# Substitutions at the interface between a minibinder and a TetR/AcrR regulator

The binder covers a largely helical surface, rich in aromatic and aliphatic side chains, on the TetR/AcrR family transcriptional regulator C-terminal domain-containing protein from Lactobacillus. It is a minibinder of 73 residues with three helices.

Target sequence: MINHLQNYVVTQYNDLIDNKEKLPFLEMLKNIAAHQDTYELFFYFHLDRKLSENLDFSHYFVYPSDANAYDKIFVQAAVNAVIKYWLKNQCQESPEEINELIIDKIKCLGLLNNQQ

Starting binder sequence: PPSPSRRDIREFARPLIDIARENASSSGNGFFLFGMLLIVLVVIAEIDDDDDDDEEEEEEIEEEIAELLEEIG

In silico complex, binder last:
């Protein structure tokens, strides 16, 4: 019953990924700031741990061609932690400020292609 | 943090579906929001809470998620 819907959702999601464009990270941050209570509940129930197992945040970033799985996991974990801290601080920084902070850190690690 | 009940997850699912509807025309946000909705479905299926089982409401949530995915696809 649930497995049938889960298979449908996964298939549709994979189809969207195959036809995807770069995902707009700033727009996602704006959505998070606009709905803080919901996203805080998401992290309060530790649902982000399941998200990191089933969703790949790499779709928000373009990596150098020599980036490996550990590099992508590092970025995923770092972004998750920064967003959780931002929510704890009641999103005091604007989405534009948080976007710049995150992008600058990833660039400093050499984990972004020049396109970002 | 305490483990969520099935009721907790069902009540969380409603605002999340509403957020996804607001963003249905945005192709970029769709991937993240669908992933979050998928996690909600997985967590509901994993919780063994016989006293708080509401199959009809869970089916409604599943149908709303499926309809939303068709709208975006």
């Amino acid at each position: 019953m649930i497995n049938h819907l889960q298979n449908y959702v996964v298939t549709q999601y994979n189809d969207l990924i195959d036809n995807k464009e770069k995902l707009p990270f700033l727009e996602m941050l704006k959505n998070i700031a606009a709905h803080q209570d919901t996203y805080e509940l998401f992290f309060y129930f530790h649902l982000d741990r399941k998200l990191s197992e089933n969703l790949d945040f790499s779709h928000y970033f373009v990596y150098p061609s020599d980036a490996n799985a550990y590099d992508k996991i590092f970025v995923q974990a770092a972004v998750n932690a920064v967003i959780k801290y931002w929510l704890k601080n009641q999103c005091q920084e604007s989405p534009e400020e948080i976007n710049e902070l995150i992008i600058d850190k990833i660039k400093c690690l050499g984990l972004l292609n020049n396109q970002q | 943090p305490p483990s969520p009940s099935r009721r907790d997850i069902r009540e969380f699912a409603r605002p999340l579906i509403d957020i996804a509807r607001e963003n249905a025309s945005s192709s970029g946000n769709g991937f993240f929001l669908f992933g979050m909705l998928l996690i909600v479905l997985v967590v509901i299926a994993e919780i063994d809470d016989d006293d708080d089982d509401d199959e009809e409401e869970e089916e409604e949530i599943e149908e709303e998620i499926a309809e939303l995915l068709e709208e975006i696809g």

At the start, the binder's N-terminal loop and helix 1 lie along the target from H35 to L47. Helix 2 runs between target Q6, V9 and Y13 and target Y39, F42 and L51, while helix 3 reaches target Y8 and V9.

All structures and binding outcomes here are computational predictions, not measurements. Each variant is built on and compared with the current lead, initially the starting design. Substitutions always refer to the binder.

## The N-terminal loop, helix 1 and neighboring positions

L16F is predicted to impair binding. The original leucine in helix 1 only grazes target T38. The variant cannot be placed reliably on the target, so its contacts offer no explanation.

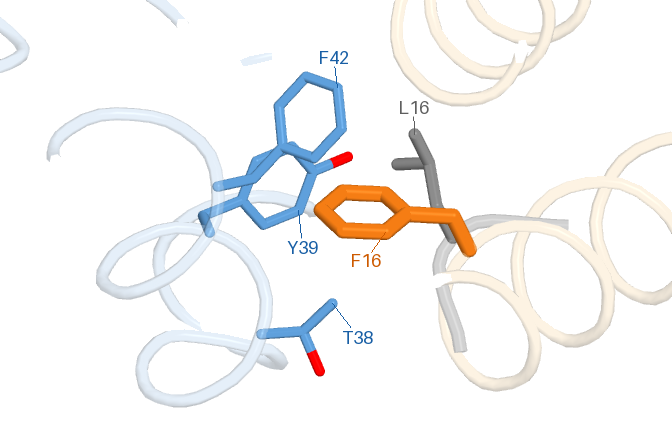
L16F near target T38, Y39 and F42, with the old side chain in gray, the new one in orange and target residues in blue. Here and below, any dashes link polar atoms that lie close in one sampled model; a bond that most other predictions lack is treated as absent in the text.

With F12Y+M36G, predicted affinity decreases sharply. In the current lead, binder F12 nestles among target T38, L41, F42 and L47, and binder M36 meets target Y39 and F42. The variant has no dependable pose. A hydroxyl may be costly to bury in this mostly nonpolar site, and glycine removes packing and can weaken a helix, but either change could be responsible.

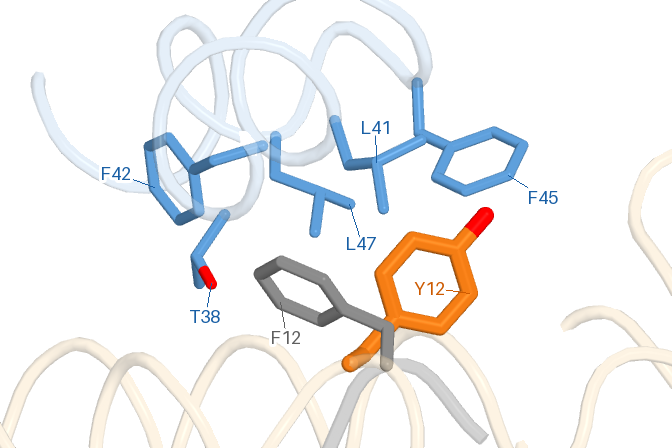
F12Y, superimposed on the earlier design's pose, among target T38, L41, F42, F45 and L47.

P2A+I65K+I72R decreases predicted affinity and leaves the binding mode uncertain. Binder P2 rests against target Y44, whereas neither helix 3 isoleucine holds a steady target contact. The loop may lose useful rigidity, or the new charges may disturb packing within the binder.

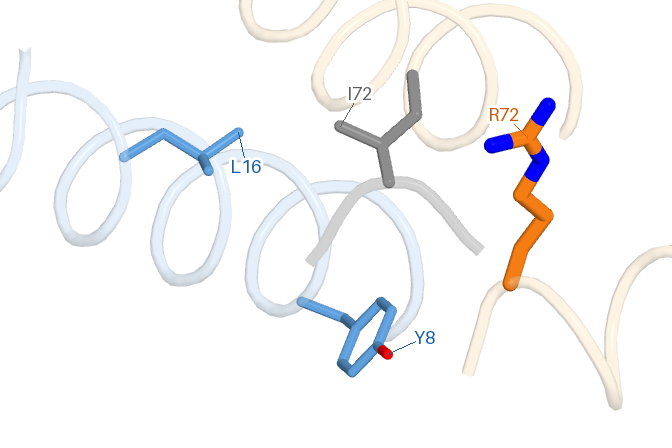
I72R, overlaid on the earlier design's pose, with target Y8 and L16.

P1N+E62D+A66G is predicted to impair binding, again without a reliable pose. Binder P1 normally touches target Y44 and H46, binder E62 skims target M1 and I2, and binder A66 has no consistent partner. Lost proline packing and a less stable helix 3 are both plausible causes, since aspartate and glycine are poorer helix formers than the residues they replace.

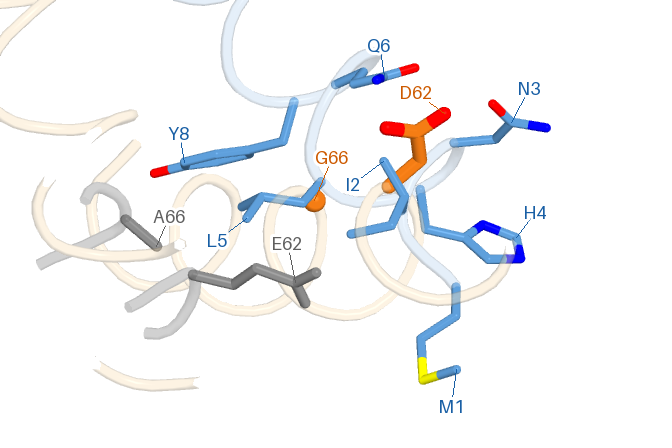
E62D and A66G, overlaid on the earlier design's pose, with target residues including M1, I2, L5 and Y8.

## Helix 2 and the polar edges of the interface

F34I+M36I+V43E leaves predicted affinity about the same and is not retained. Binder I34 engages target Y13, where phenylalanine only brushed target V9. Binder I36 keeps target F42 but loses Y39, and binder E43 keeps target L47 but loses K50, forming no salt bridge despite the opposite charge. Elsewhere, binder F12 gains target F45, while binder E22 loses its hydrogen bond to target H35. The gains and losses may cancel.

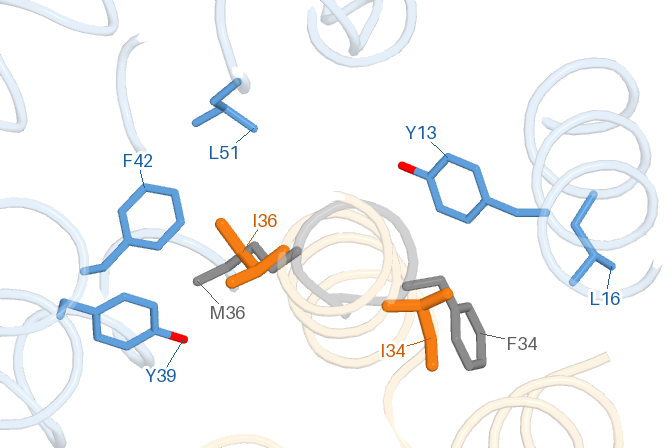
M36I and F34I with target Y13, L16, Y39, F42 and L51.

For E22A+N23I+N29D, predicted affinity decreases substantially. Alanine cannot make the hydrogen bond from binder E22 to target H35. Binder N23 has only marginal contact with target N31, and binder N29 lies against target M28. An aspartate at 29 might be repelled by nearby target E27, but with no trustworthy pose the cause remains open.

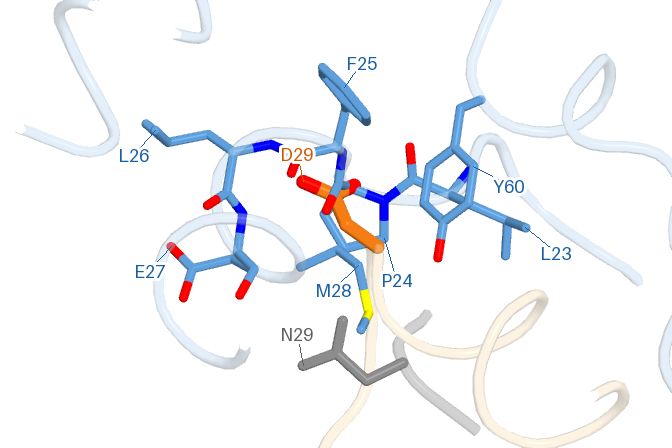
N29D, superimposed on the earlier design's pose, with target residues including P24, E27, M28 and Y60.

P15K+E46V is predicted to impair binding. Binder P15 makes little contact with target T38, while binder E46 forms a salt bridge with target K50 that valine cannot supply. That loss may contribute, although the variant's placement is uncertain and the effects are not separated.

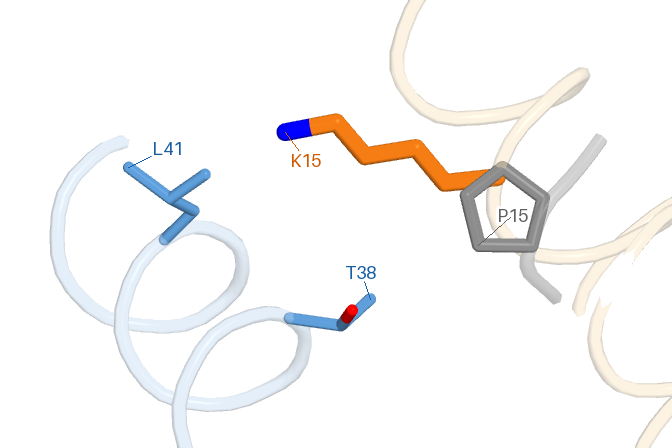
P15K near target T38 and L41.

Predicted affinity is essentially unchanged by P2V+E62A, so the starting design remains the current lead. Valine preserves proline's contact with target Y44. Alanine settles against target L5, replacing glutamate's glancing contact with target M1 and I2. Binder L41 gains a backbone hydrogen bond to target Q6, but binder L38 loses its packing on that residue, suggesting an even exchange.

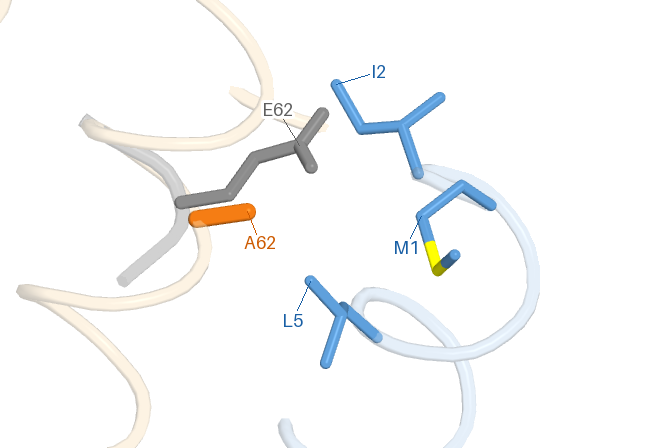
E62A with target M1, I2 and L5.

## The target-facing sides of helices 1 and 2

G30K+L38I is predicted to improve binding and becomes the current lead. Neither glycine nor lysine at binder position 30 steadily contacts the target, though lysine may stabilize the start of helix 2. Binder I38 retains target V9 and releases Q6. New hydrogen bonds join binder S26 to target E27 and the backbone of binder G28 to target Y60, while the bond from binder E22 to target H35 disappears. Better seating of this end of the helix may explain the gain, which cannot be assigned to either substitution alone.

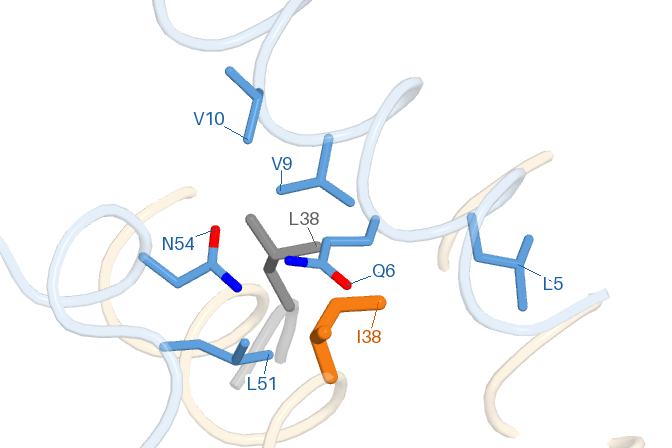
L38I among target L5, Q6, V9, V10, L51 and N54.

With M36L+I38L, predicted affinity decreases. Binder L36 keeps target Y39 but loses F42, which the longer methionine reaches. The restored binder L38 spreads beyond target V9 to Q6, V10, N54 and L55, yet the new hydrogen bonds to target E27 and Y60 are lost. Broader packing at one position apparently fails to offset losses elsewhere.

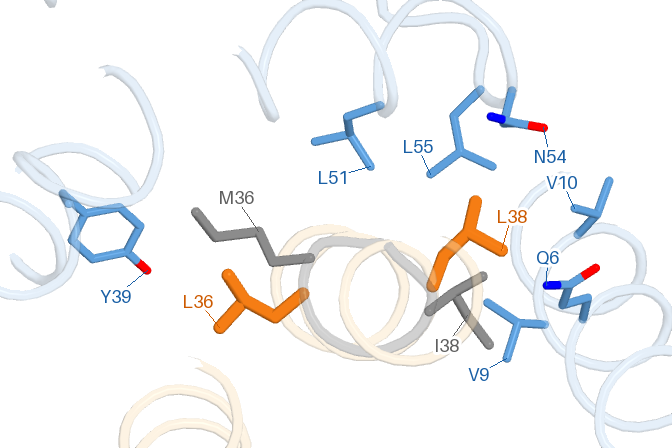
I38L and M36L with target Q6, V9, V10, Y39, L51, N54 and L55.

P15R increases predicted affinity and is carried forward. Arginine lies against target T38, as proline does in the preceding lead. Binder E22 recovers its hydrogen bond to target H35, and binder F34 gains target L5 and Y8. Because the local partner is unchanged, the benefit may come from replacing a proline that interrupts backbone hydrogen bonding in helix 1. Any such benefit from the earlier P15K could have been masked by E46V.

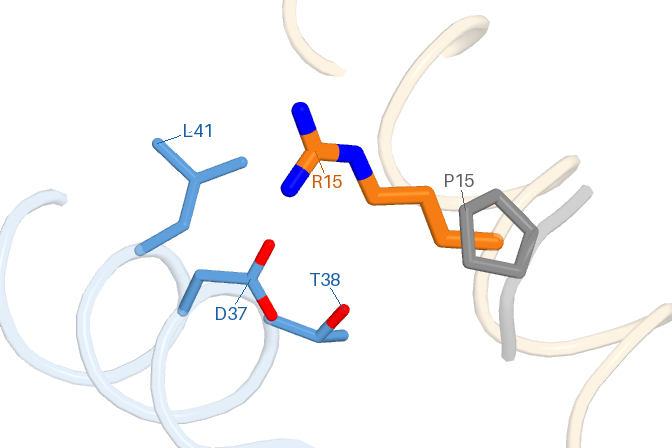
P15R beside target D37, T38 and L41.

G35F is predicted to impair binding. The glycine sits just within reach of target V9 and L55, and the new ring presses against target Y13 and L55. Binder F34 shifts from target L5 and Y8 to Q12, and binder G28 loses its backbone hydrogen bond to target Y60. The added bulk may displace helix 2.

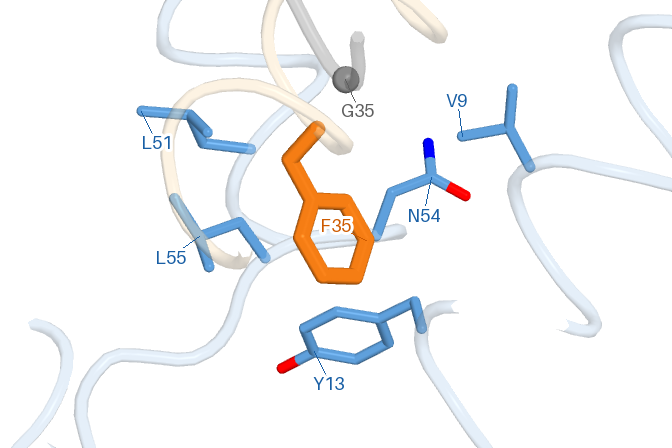
G35F among target V9, Y13, L51, N54 and L55.

V43I decreases predicted affinity. Both side chains contact target L47 and K50, so the local contacts do not explain the result. Farther away, binder F12 loses target L41 and binder F34 loses target L5 and Y8, which hints that the extra methyl group alters the overall fit.

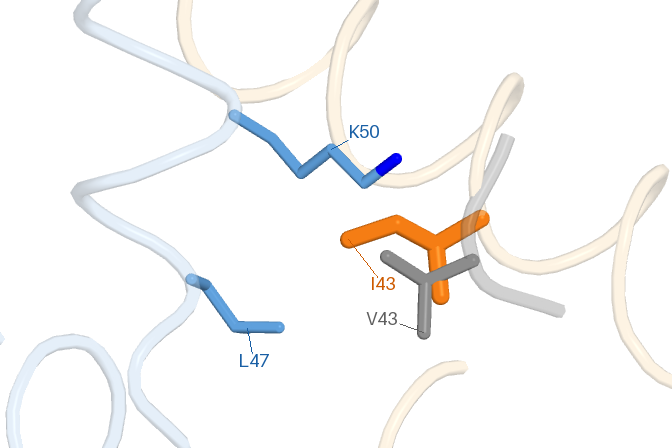
V43I with target L47 and K50.

For V42T+G73Q, predicted affinity also decreases. Binder T42 forms a hydrogen bond to target Q6, whereas valine only skims target I2 and K50. Binder Q73 gives up glycine's faint contact with target Y8. Binder I9 loses target L47, and binder F34 again loses target L5 and Y8. The new hydrogen bond may not repay these losses or the cost of removing water from a hydroxyl.

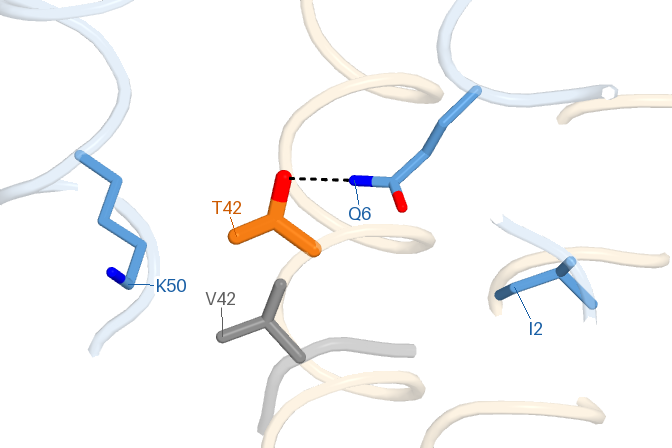
V42T near target I2, Q6 and K50.

## The aromatic patch and the ends of helix 2

P1H+L16F+N29S is predicted to improve binding and becomes the current lead. Binder H1 loses proline's contact with target H46 in this model. Binder F16 covers target T38, Y39 and F42, a patch that suits an aromatic ring and that leucine scarcely reaches. Binder S29 keeps target N31 and adds a hydrogen bond to the backbone of target E27. Binder S27 and G28 also gain backbone hydrogen bonds to target E27, and binder R15 bonds to target T38. Since L16F alone was unfavorable in the starting design, any benefit from it appears to depend on the surrounding sequence.

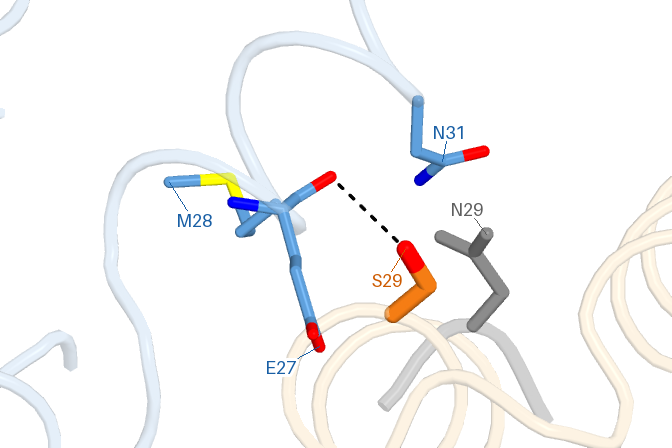
N29S beside target E27, M28 and N31.

With F32L+A45L+E46D, predicted affinity decreases. Binder L32 retains target M28, I32, Y39 and F57 but loses L55. Binder L45 meets target I2 more fully than alanine does, while the shorter binder D46 no longer forms the salt bridge to target K50. The losses at binder positions 32 and 46 are both possible causes.

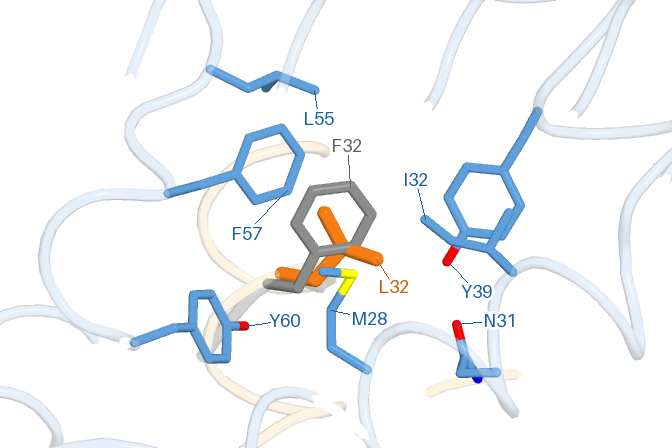
F32L among target M28, N31, I32, Y39, L55, F57 and Y60.

F31A increases predicted affinity and is retained. The phenylalanine contacts target Y13, L23, H59 and Y60, whereas alanine rests against target L16. Binder L41 gains target L5 and binder E62 gains target I2, although binder I39 and E46 lose their interactions with target K50. The ring may have crowded this site, so that removing it lets the helices settle toward the target's first helix.

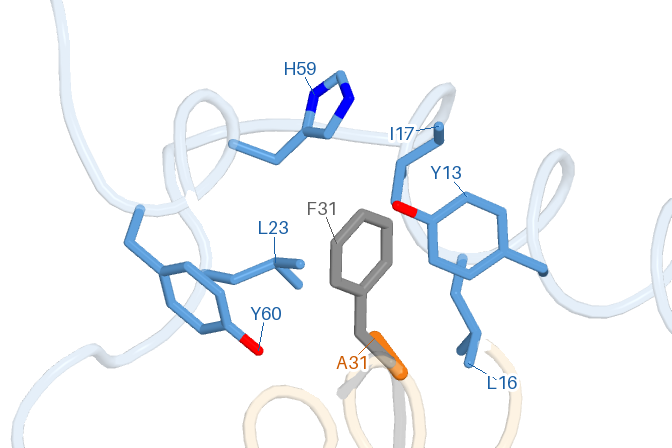
F31A with target Y13, L16, I17, L23, H59 and Y60.

K30M+F32L is predicted to impair binding. Methionine keeps only a trace of lysine's contact with target L16, and binder L32 loses target L55 and F57. The hydrogen bond from binder E22 to target H35 also disappears. Both variants containing F32L fare worse, suggesting that this hydrophobic pocket prefers the larger ring, although neither isolates the substitution.

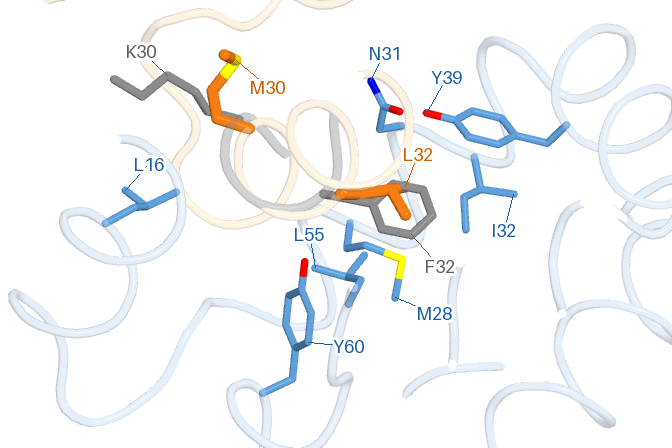
F32L and K30M with target residues including L16, M28, I32, Y39 and L55.

With I44L+E64Q, predicted affinity increases, and both substitutions are kept. Binder L44 fits against target I2, which isoleucine only grazes, and the salt bridge from binder E46 to target K50 returns. Binder position 64 has no steady target contact before or after. Leucine's shape offers the more direct explanation, but removing a charge from the acidic helix 3 may also contribute.

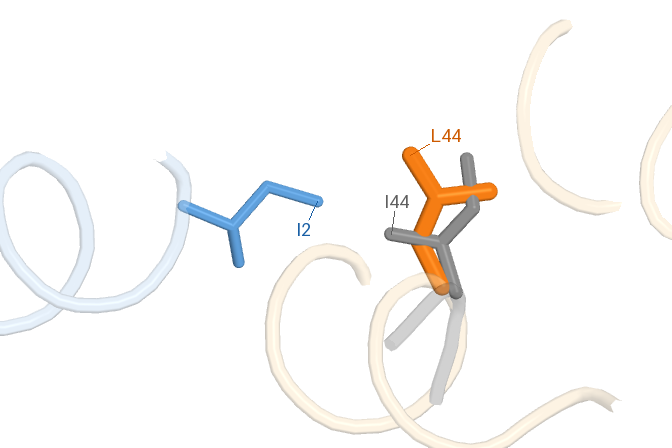
I44L beside target I2.

## The interface as a whole

This last variant is the best overall, with predicted affinity far above that of the starting design. It carries P1H+P15R+L16F+N29S+G30K+F31A+L38I+I44L+E64Q, and its interface is modelled with confidence.

Final binder sequence: HPSPSRRDIREFARRFIDIARENASSSGSKAFLFGMLIIVLVVLAEIDDDDDDDEEEEEEIEEQIAELLEEIG

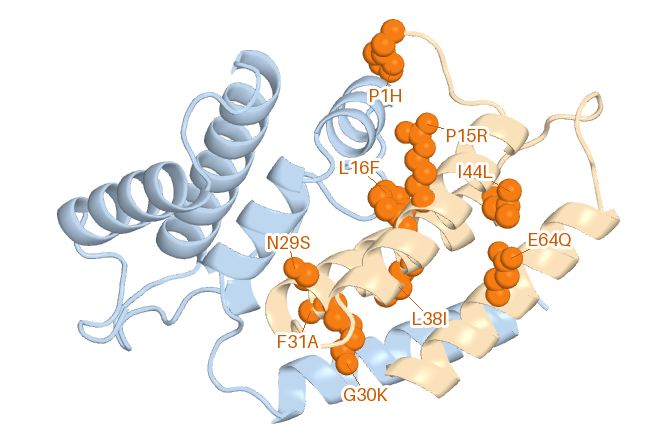
The final complex, with the target in pale blue, the binder in pale orange and side chains that differ from the start as orange spheres.

The predictions favor a hydrophobic center built on aromatic side chains. Binder F12 and F16 cover the patch around target T38 and F42, and binder F32 fills the pocket lined by target M28, I32, Y39, L55 and F57. A flexible methionine at binder position 36 spans target Y39, F42 and L55. Aliphatic residues complete the surface: binder I38, L41, L44, I65 and L69 follow the target's first helix, while binder I39, V42 and V43 cover the region of target L47 and L51.

At the edges, the favored design pairs binder R15 with target T38, binder E22 with target H35, and binder E46 with target K50. Small residues at binder positions 26 to 29 supply hydrogen bonds to target E27 and Y60. Many of these preferences rest on combined substitutions and are less certain than those for arginine over proline at binder position 15 and alanine over phenylalanine at 31.

The predictions argue against bulky rings at binder positions 31 and 35 and against isoleucine at 43. More tentatively, they disfavor shrinking binder F32, replacing binder M36 with glycine or leucine, adding a hydroxyl at binder position 12 or 42, and shortening or neutralizing binder E46. An added contact appears to help only when the rest of the interface stays well seated.